Student: Which surface of the target, integrase, does this antibody Fv cover? Here are the sequences.

Target: MLPKLAQEIRRDHGRAVADLSPQALRDEVARSHDHAAYALKITYLPTLVAWIKADVAWARGLRSNPTADLWIRRSTTPSLTAADLLAPLGR

Starting design: VH: EVQLVQSGAEVKKPGSSVKVSCKASGGSFSDRPYSWVRQAPGQGLEWMGGILAALDYTNYAQKFQGRVTITADESTSTAYMELSSLRSEDTAVYYCARRPGSLLPYLDSWGQGTLVTVSS VL: NFMLTQPHSVSESPGKTVTISCTRSSGSSGILIVYWYQQRPGSAPTTVIYRNDERPSGVPDRFSGSIDSSSNSASLTISGLKTEDEADYYCQSHEISTNYLVFGGGTKLTVL

Backbone model:
């Protein structure tokens, strides 16, 4: 899942990650995944994938965004809350 | 549609403080971010900071850190901006404006603006 | 933080087309998403384009937006210019990690 996801990010958002080698991009995708899955508890796979793509393409922006973090950590339904936060972005 | 009504124009002396109010009606208040944006005469828009009352979260542009305080009263759906240690270059129209959501980073409703004039 | 640069002024005749550019400072990374505001004299700004190229309800289809990722820039294009389009135009983007809103310096459009 993560190696294919890194390839999709390079294909679709290459300029946003142009400063990263292929291995560095894989490492950032893994860090984004670990934070989203384990710290934020985003378990619904389609939402987890969308979150990682957005985070990495925005220079680790969602992982660092304090209000997105607070909304999800306070939620009893983290995956649904994350999806609601992402929906206006058009994914 | 949310409507934002601001307090009236003020004339202030250098070194004093001003507190501008922004009352929201017709829409959600606590779960939407509110921003303060100023515009000096003949100049552009300048973001000062914002508040998200539901999360007790404020942030300020670095330029205003230490001089600006943004607060909210959820019971009256009113946001406040206080700017201290006023200088003549703080003469501007001060706008409040609402973001439609935490990851929707644009301002979809604006108050009418409050002219603050700082002169000796 | 990044900066957004706009031309200070543009002018064009009624019926013609004008393009207003908005360039994000070099060294910035991540996806560029830009919002455009129109401000008529004495009034608060109003949104004319959101998410690079989407129009709010009530905004004429002669207003369009685009983005050029290779040049790290966005453009507002107004075709069929009318005298009522004479206004100041601002681009704006978001620094996600700080939650800052960043405005361009503004462009005065004159319709001659």

Tutor: It covers a largely helical patch, including target T67, W71 and L85, and a neighboring loop carrying G61 and N65. Numbering is sequential along each chain. Antibody residues are marked heavy or light, and unmarked ones belong to integrase. All structures and binding changes here are computed predictions, not measurements.

Student: Heavy S102, in CDR-H3, hydrogen-bonds to W71. Is the heavy S102V variant predicted to bind more strongly?

Tutor: No, it is predicted to bind more weakly, so the start remains the incumbent, our best design so far. No reliable pose emerges. Valine lacks serine's hydroxyl, which may matter in this setting, but the cause is uncertain.

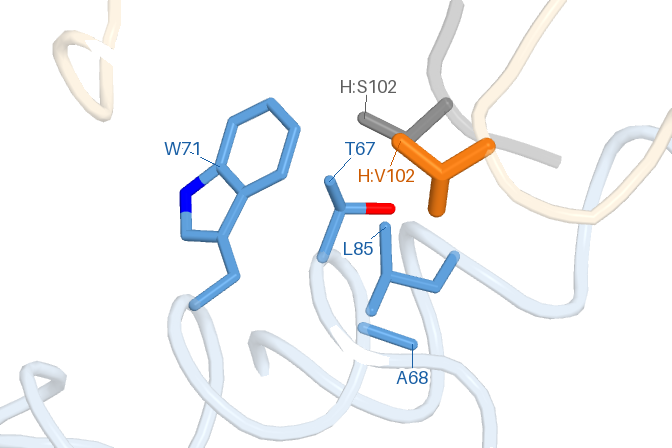
Heavy S102V beside target T67, A68, W71 and L85, with the old side chain gray, the new one orange and target residues blue. In every panel, a dashed line is a polar contact in that particular model; the discussion ignores those that don't recur across predictions.

Student: Light H94, in CDR-L3, only grazes N65. True or false: light H94F would favor binding.

Tutor: True, as modelled, and this variant becomes the incumbent. The phenylalanine makes no lasting target contact, but light I96 gains packing against L62. The benefit may be indirect, through the shape of the loop.

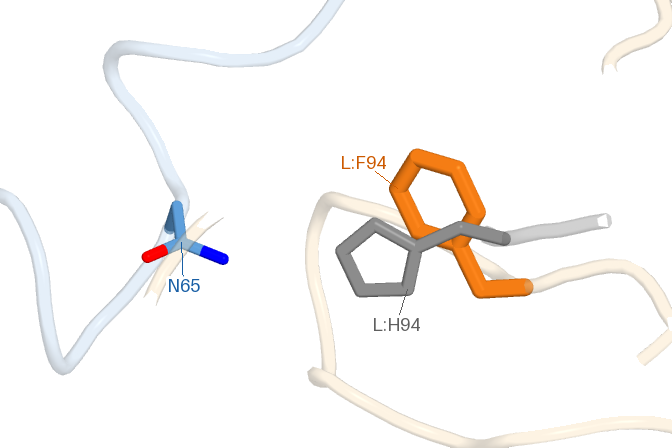
Light H94F with target N65.

Student: Light I31, in CDR-L1, rests against A16 and W58. Should light I31K go into the affinity-maturation round?

Tutor: It is optional: predicted binding is about the same, and the incumbent keeps isoleucine. Lysine still touches W58, loses A16 and sits near the similarly charged R91. Its long carbon stem may stand in for isoleucine.

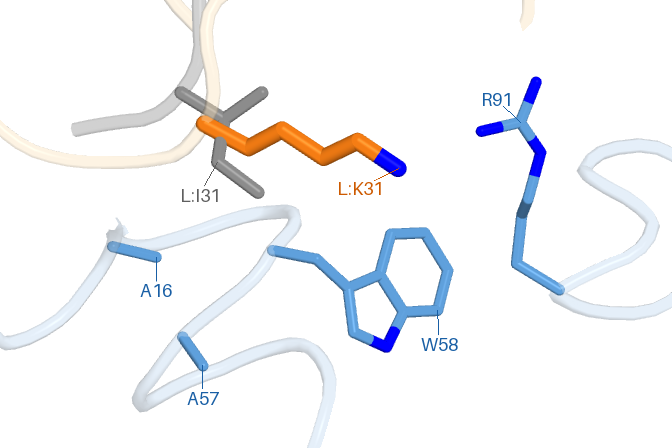
Light I31K with target A16, A57, W58 and R91.

Student: Heavy L55, in CDR-H2, lies against T67, L70, W71 and R74, with a backbone hydrogen bond to R74. Light I96 touches A59, G61, L62 and N65, with a backbone hydrogen bond to N65. Is heavy L55V plus light I96Q predicted to bind more strongly?

Tutor: No, predicted binding is far weaker, and the pose shifts. Valine loses T67, while glutamine hydrogen-bonds to N65 and the backbone of A59. Those polar contacts may be a poor trade for hydrophobic packing, but this pair cannot tell us which replacement is responsible.

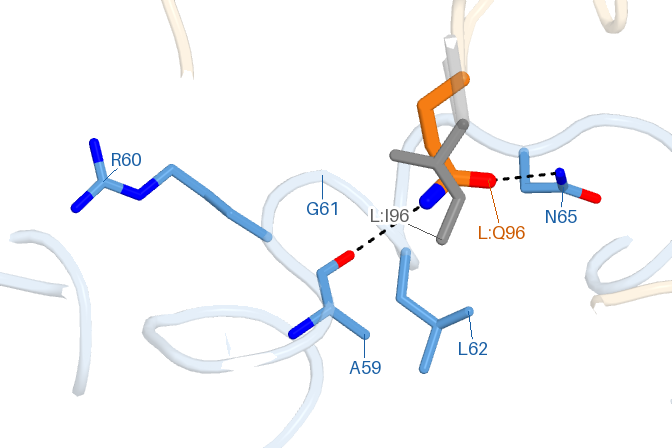
Light I96Q with target A59, R60, G61, L62 and N65.

Student: Take heavy L55 alone, on its patch from T67 to R74. True or false: relative to the incumbent, heavy L55W would favor binding.

Tutor: False; it is expected to disfavor binding greatly. There is no dependable pose to inspect, though tryptophan is plausibly too bulky for the space leucine fills against the helix.

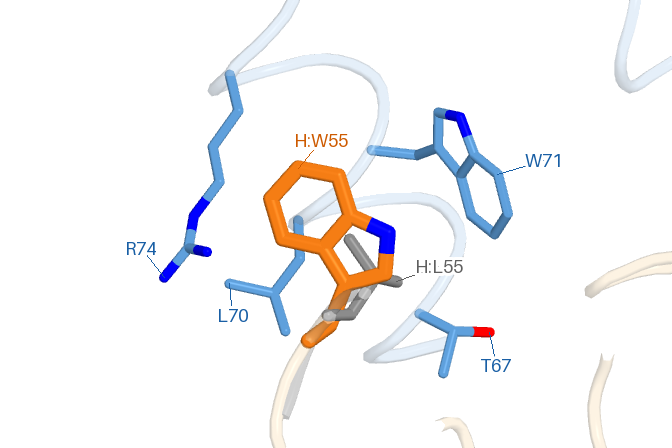
Heavy L55W with target T67, L70, W71 and R74.

Student: Heavy Y57, in CDR-H2, covers P66, T67 and L70, and heavy L104, in CDR-H3, meets P88 and L89. Should heavy Y57W with heavy L104S go forward?

Tutor: No; the pair severely undermines predicted binding and leaves the pose uncertain. The larger ring could crowd its site, or the small, polar serine could give up useful hydrophobic contact. Their effects cannot be separated here.

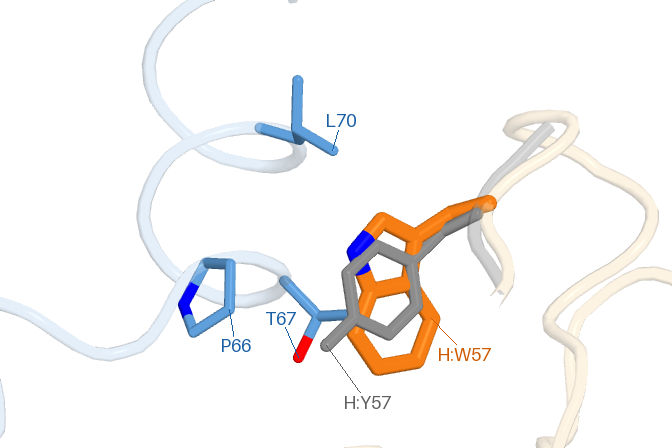
Heavy Y57W, laid onto the earlier design's pose, with target P66, T67 and L70.

Student: Light N99, in CDR-L3, hydrogen-bonds to N65 and T67. Is light N99I predicted to bind more strongly?

Tutor: No, it is predicted to bind far more weakly, and the antibody cannot be placed with confidence. Isoleucine's side chain cannot form hydrogen bonds, which suggests that this spot needs a polar partner.

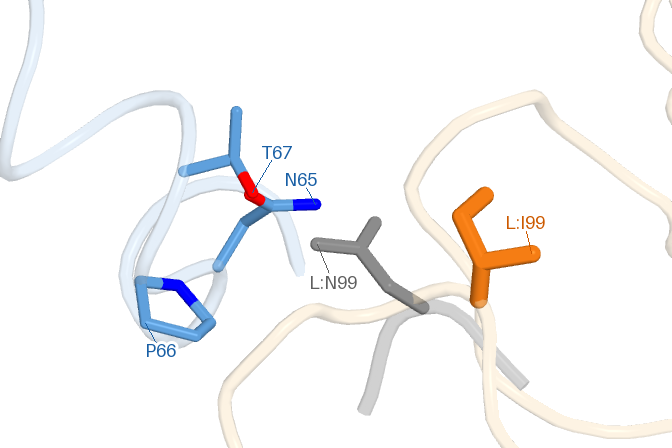
Light N99I with target N65, P66 and T67.

Student: Heavy D31, in CDR-H1, leans on W71, the residue that heavy S102 hydrogen-bonds to. True or false: heavy D31V with heavy S102P would favor binding.

Tutor: False; computed binding falls sharply. Valine still touches W71, while proline meets L85 and loses the hydrogen bond. Light I31 gains contact with H13 and A57, including a backbone-to-backbone hydrogen bond with A57, and light I96 loses A59. Either the missing charge or proline's constraint on the loop might be responsible.

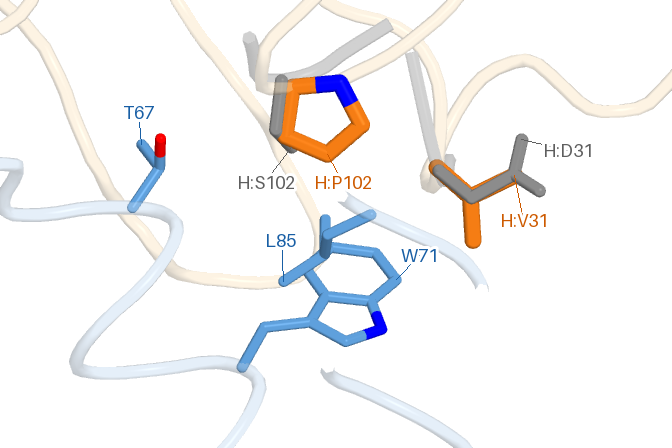
Heavy S102P and heavy D31V with target T67, W71 and L85.

Student: Heavy L55 still sits against T67, L70, W71 and R74. Should heavy L55I go into the maturation round?

Tutor: It is optional; modelled binding seems unaffected, and leucine stays. Isoleucine preserves the same packing and the backbone hydrogen bond to R74, probably because it matches leucine in size and hydrophobicity.

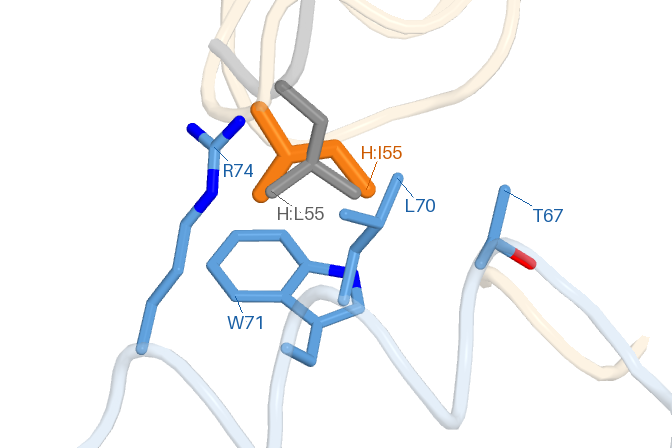
Heavy L55I with target T67, L70, W71 and R74.

Student: Suppose that same leucine changes along with heavy S102, the hydrogen-bond partner of W71. Is heavy L55R plus heavy S102N predicted to bind more strongly?

Tutor: No, the prediction is much weaker binding, without a trustworthy pose. Arginine would bring positive charge onto a largely nonpolar patch near R74, but the asparagine could also contribute.

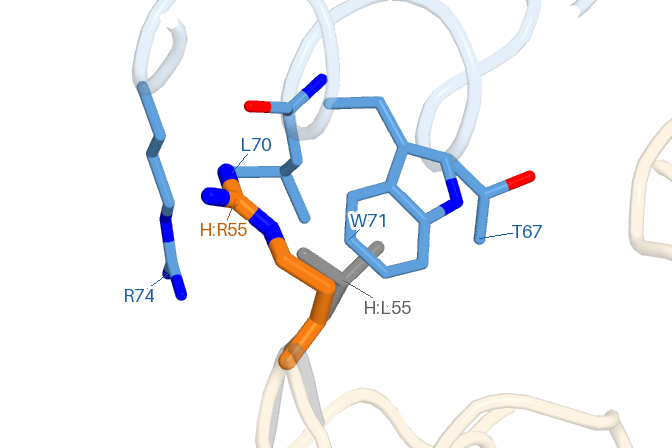
Heavy L55R, laid onto the earlier design's pose, with target T67, L70, W71 and R74.

Student: Light E95, in CDR-L3, has no consistent target contact, whereas heavy S102 has its bond to W71. True or false: heavy S102V with light E95D would favor binding.

Tutor: False; the pair is predicted to disfavor it. Valine trades the hydrogen bond for packing against T67, W71 and L85, and the aspartate makes no stable contact. Heavy S102V also fares worse in the starting design, so the trade may not pay in these surroundings, though light E95D is untested alone.

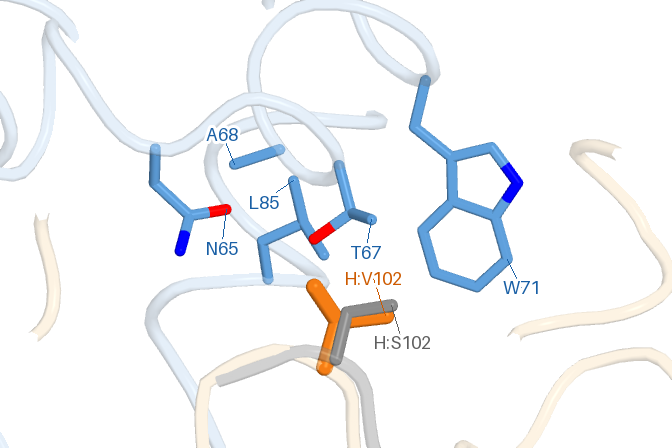
Heavy S102V with target N65, T67, A68, W71 and L85.

Student: Light I96 nestles against A59, G61, L62 and N65. Is light I96Q by itself predicted to bind more strongly?

Tutor: No, computed binding is far weaker, and no pose is convincing. This site seems to prefer a hydrophobic side chain. The replacement could account for the loss when paired with heavy L55V, whose own effect remains unknown.

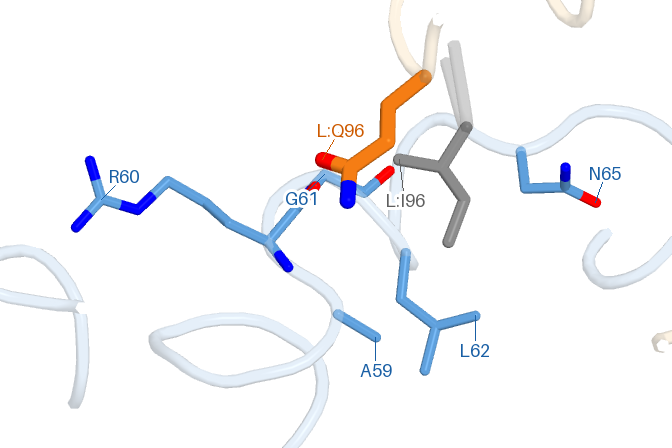
Light I96Q, laid onto the earlier design's pose, with target A59, R60, G61, L62 and N65.

Student: Heavy D31 touches W71. Should heavy D31A go into the maturation round?

Tutor: No; it is expected to undermine binding badly, and the pose is unresolved. The contact with W71 hardly explains so large a loss. Aspartate might also support the conformation of its loop.

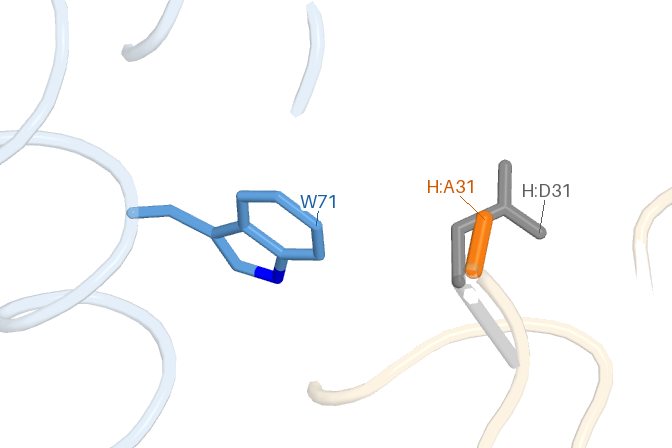
Heavy D31A, laid onto the earlier design's pose, with target W71.

Student: Heavy P105, in CDR-H3, makes no persistent contact with integrase. Is heavy P105F predicted to bind more strongly?

Tutor: Yes, predicted binding improves, and heavy P105F joins light H94F in the incumbent. The phenylalanine only brushes N65, so direct contact explains little. Replacing proline may let the loop settle differently.

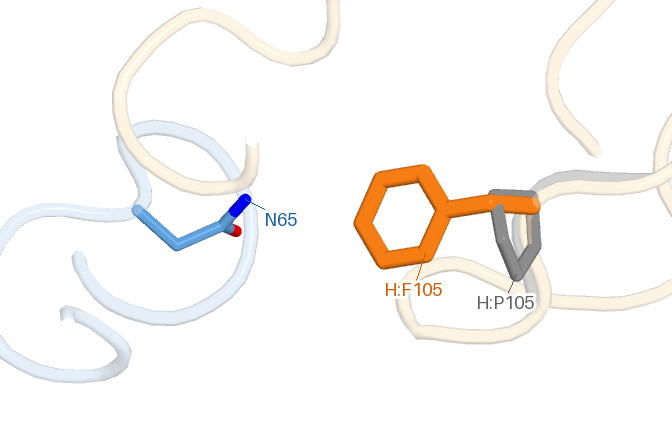
Heavy P105F with target N65.

Student: Heavy S102 still hydrogen-bonds to W71, while light N99 hydrogen-bonds to N65 and T67 and touches P66. True or false: heavy S102V with light N99D would favor binding.

Tutor: True, by prediction, and both enter the incumbent. Valine fits against T67, A68, W71 and L85, and aspartate keeps asparagine's contacts. Heavy L103 gains N65 and A68, light I31 gains a backbone-to-backbone hydrogen bond with W58, and heavy A54 loses W71. Since the earlier variants with this valine fare worse, its effect may depend on heavy F105 or light D99, or the aspartate may supply the gain.

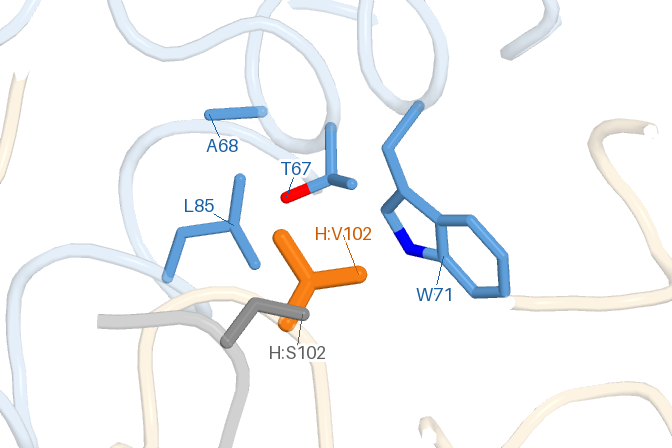
Heavy S102V with target T67, A68, W71 and L85.

Student: Heavy Y57 lies across P66, T67 and L70, and light G30, in CDR-L1, just skims A57 and W58. Should heavy Y57R with light G30A go forward?

Tutor: No; the pair weakens modelled binding. Arginine retains only P66, and alanine lightly brushes W58 and R60. Heavy L103 also loses N65, and light D99 loses P66. Losing the aromatic ring is a plausible cause, though neither replacement is tested alone.

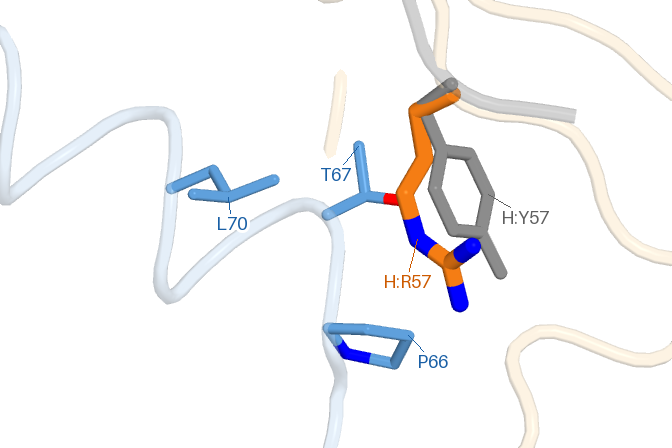
Heavy Y57R with target P66, T67 and L70.

Student: Which design ranks best overall?

Tutor: The one carrying light H94F, heavy P105F, heavy S102V and light N99D. It is predicted to bind far better than the start, with a confidently modelled interface.

Final design: VH: EVQLVQSGAEVKKPGSSVKVSCKASGGSFSDRPYSWVRQAPGQGLEWMGGILAALDYTNYAQKFQGRVTITADESTSTAYMELSSLRSEDTAVYYCARRPGVLLFYLDSWGQGTLVTVSS VL: NFMLTQPHSVSESPGKTVTISCTRSSGSSGILIVYWYQQRPGSAPTTVIYRNDERPSGVPDRFSGSIDSSSNSASLTISGLKTEDEADYYCQSFEISTDYLVFGGGTKLTVL

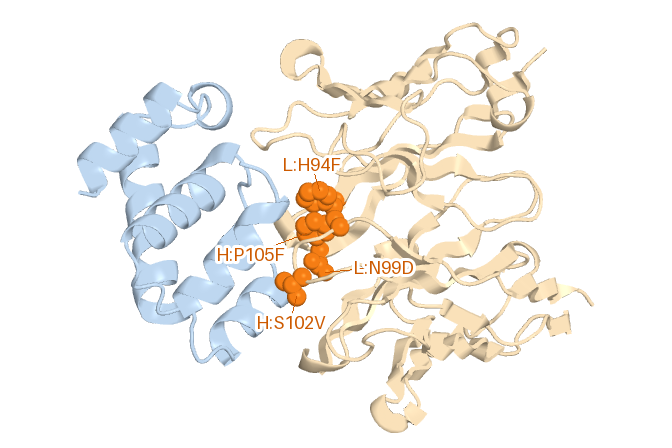
The whole final complex, with the target pale blue, the binder pale orange and the side chains that differ from the start as orange spheres.

Student: What does this target want from a binder?

Tutor: The predictions favor hydrophobic cover over the helical face from P66 to R74, supplied by heavy L52, L55 and Y57, with leucine or isoleucine suiting heavy position 55. Heavy V102, L103, L104 and F105 extend that cover toward L85, P88 and L89, although the valine appears in an improved variant only alongside heavy F105 and light D99.

Around the target loop, they favor hydrophobic light I96 and a short hydrogen-bonding side chain, aspartate or asparagine, at light position 99 for N65 and T67. They also favor keeping heavy D31 beside W71, and phenylalanine at light position 94 and heavy position 105, where the benefit may be indirect. Light position 31 tolerates lysine.

They argue against tryptophan at heavy position 55, alanine at heavy position 31, glutamine at light position 96 and isoleucine at light position 99. Arginine on the hydrophobic face also looks unfavorable, though that evidence comes only from paired replacements.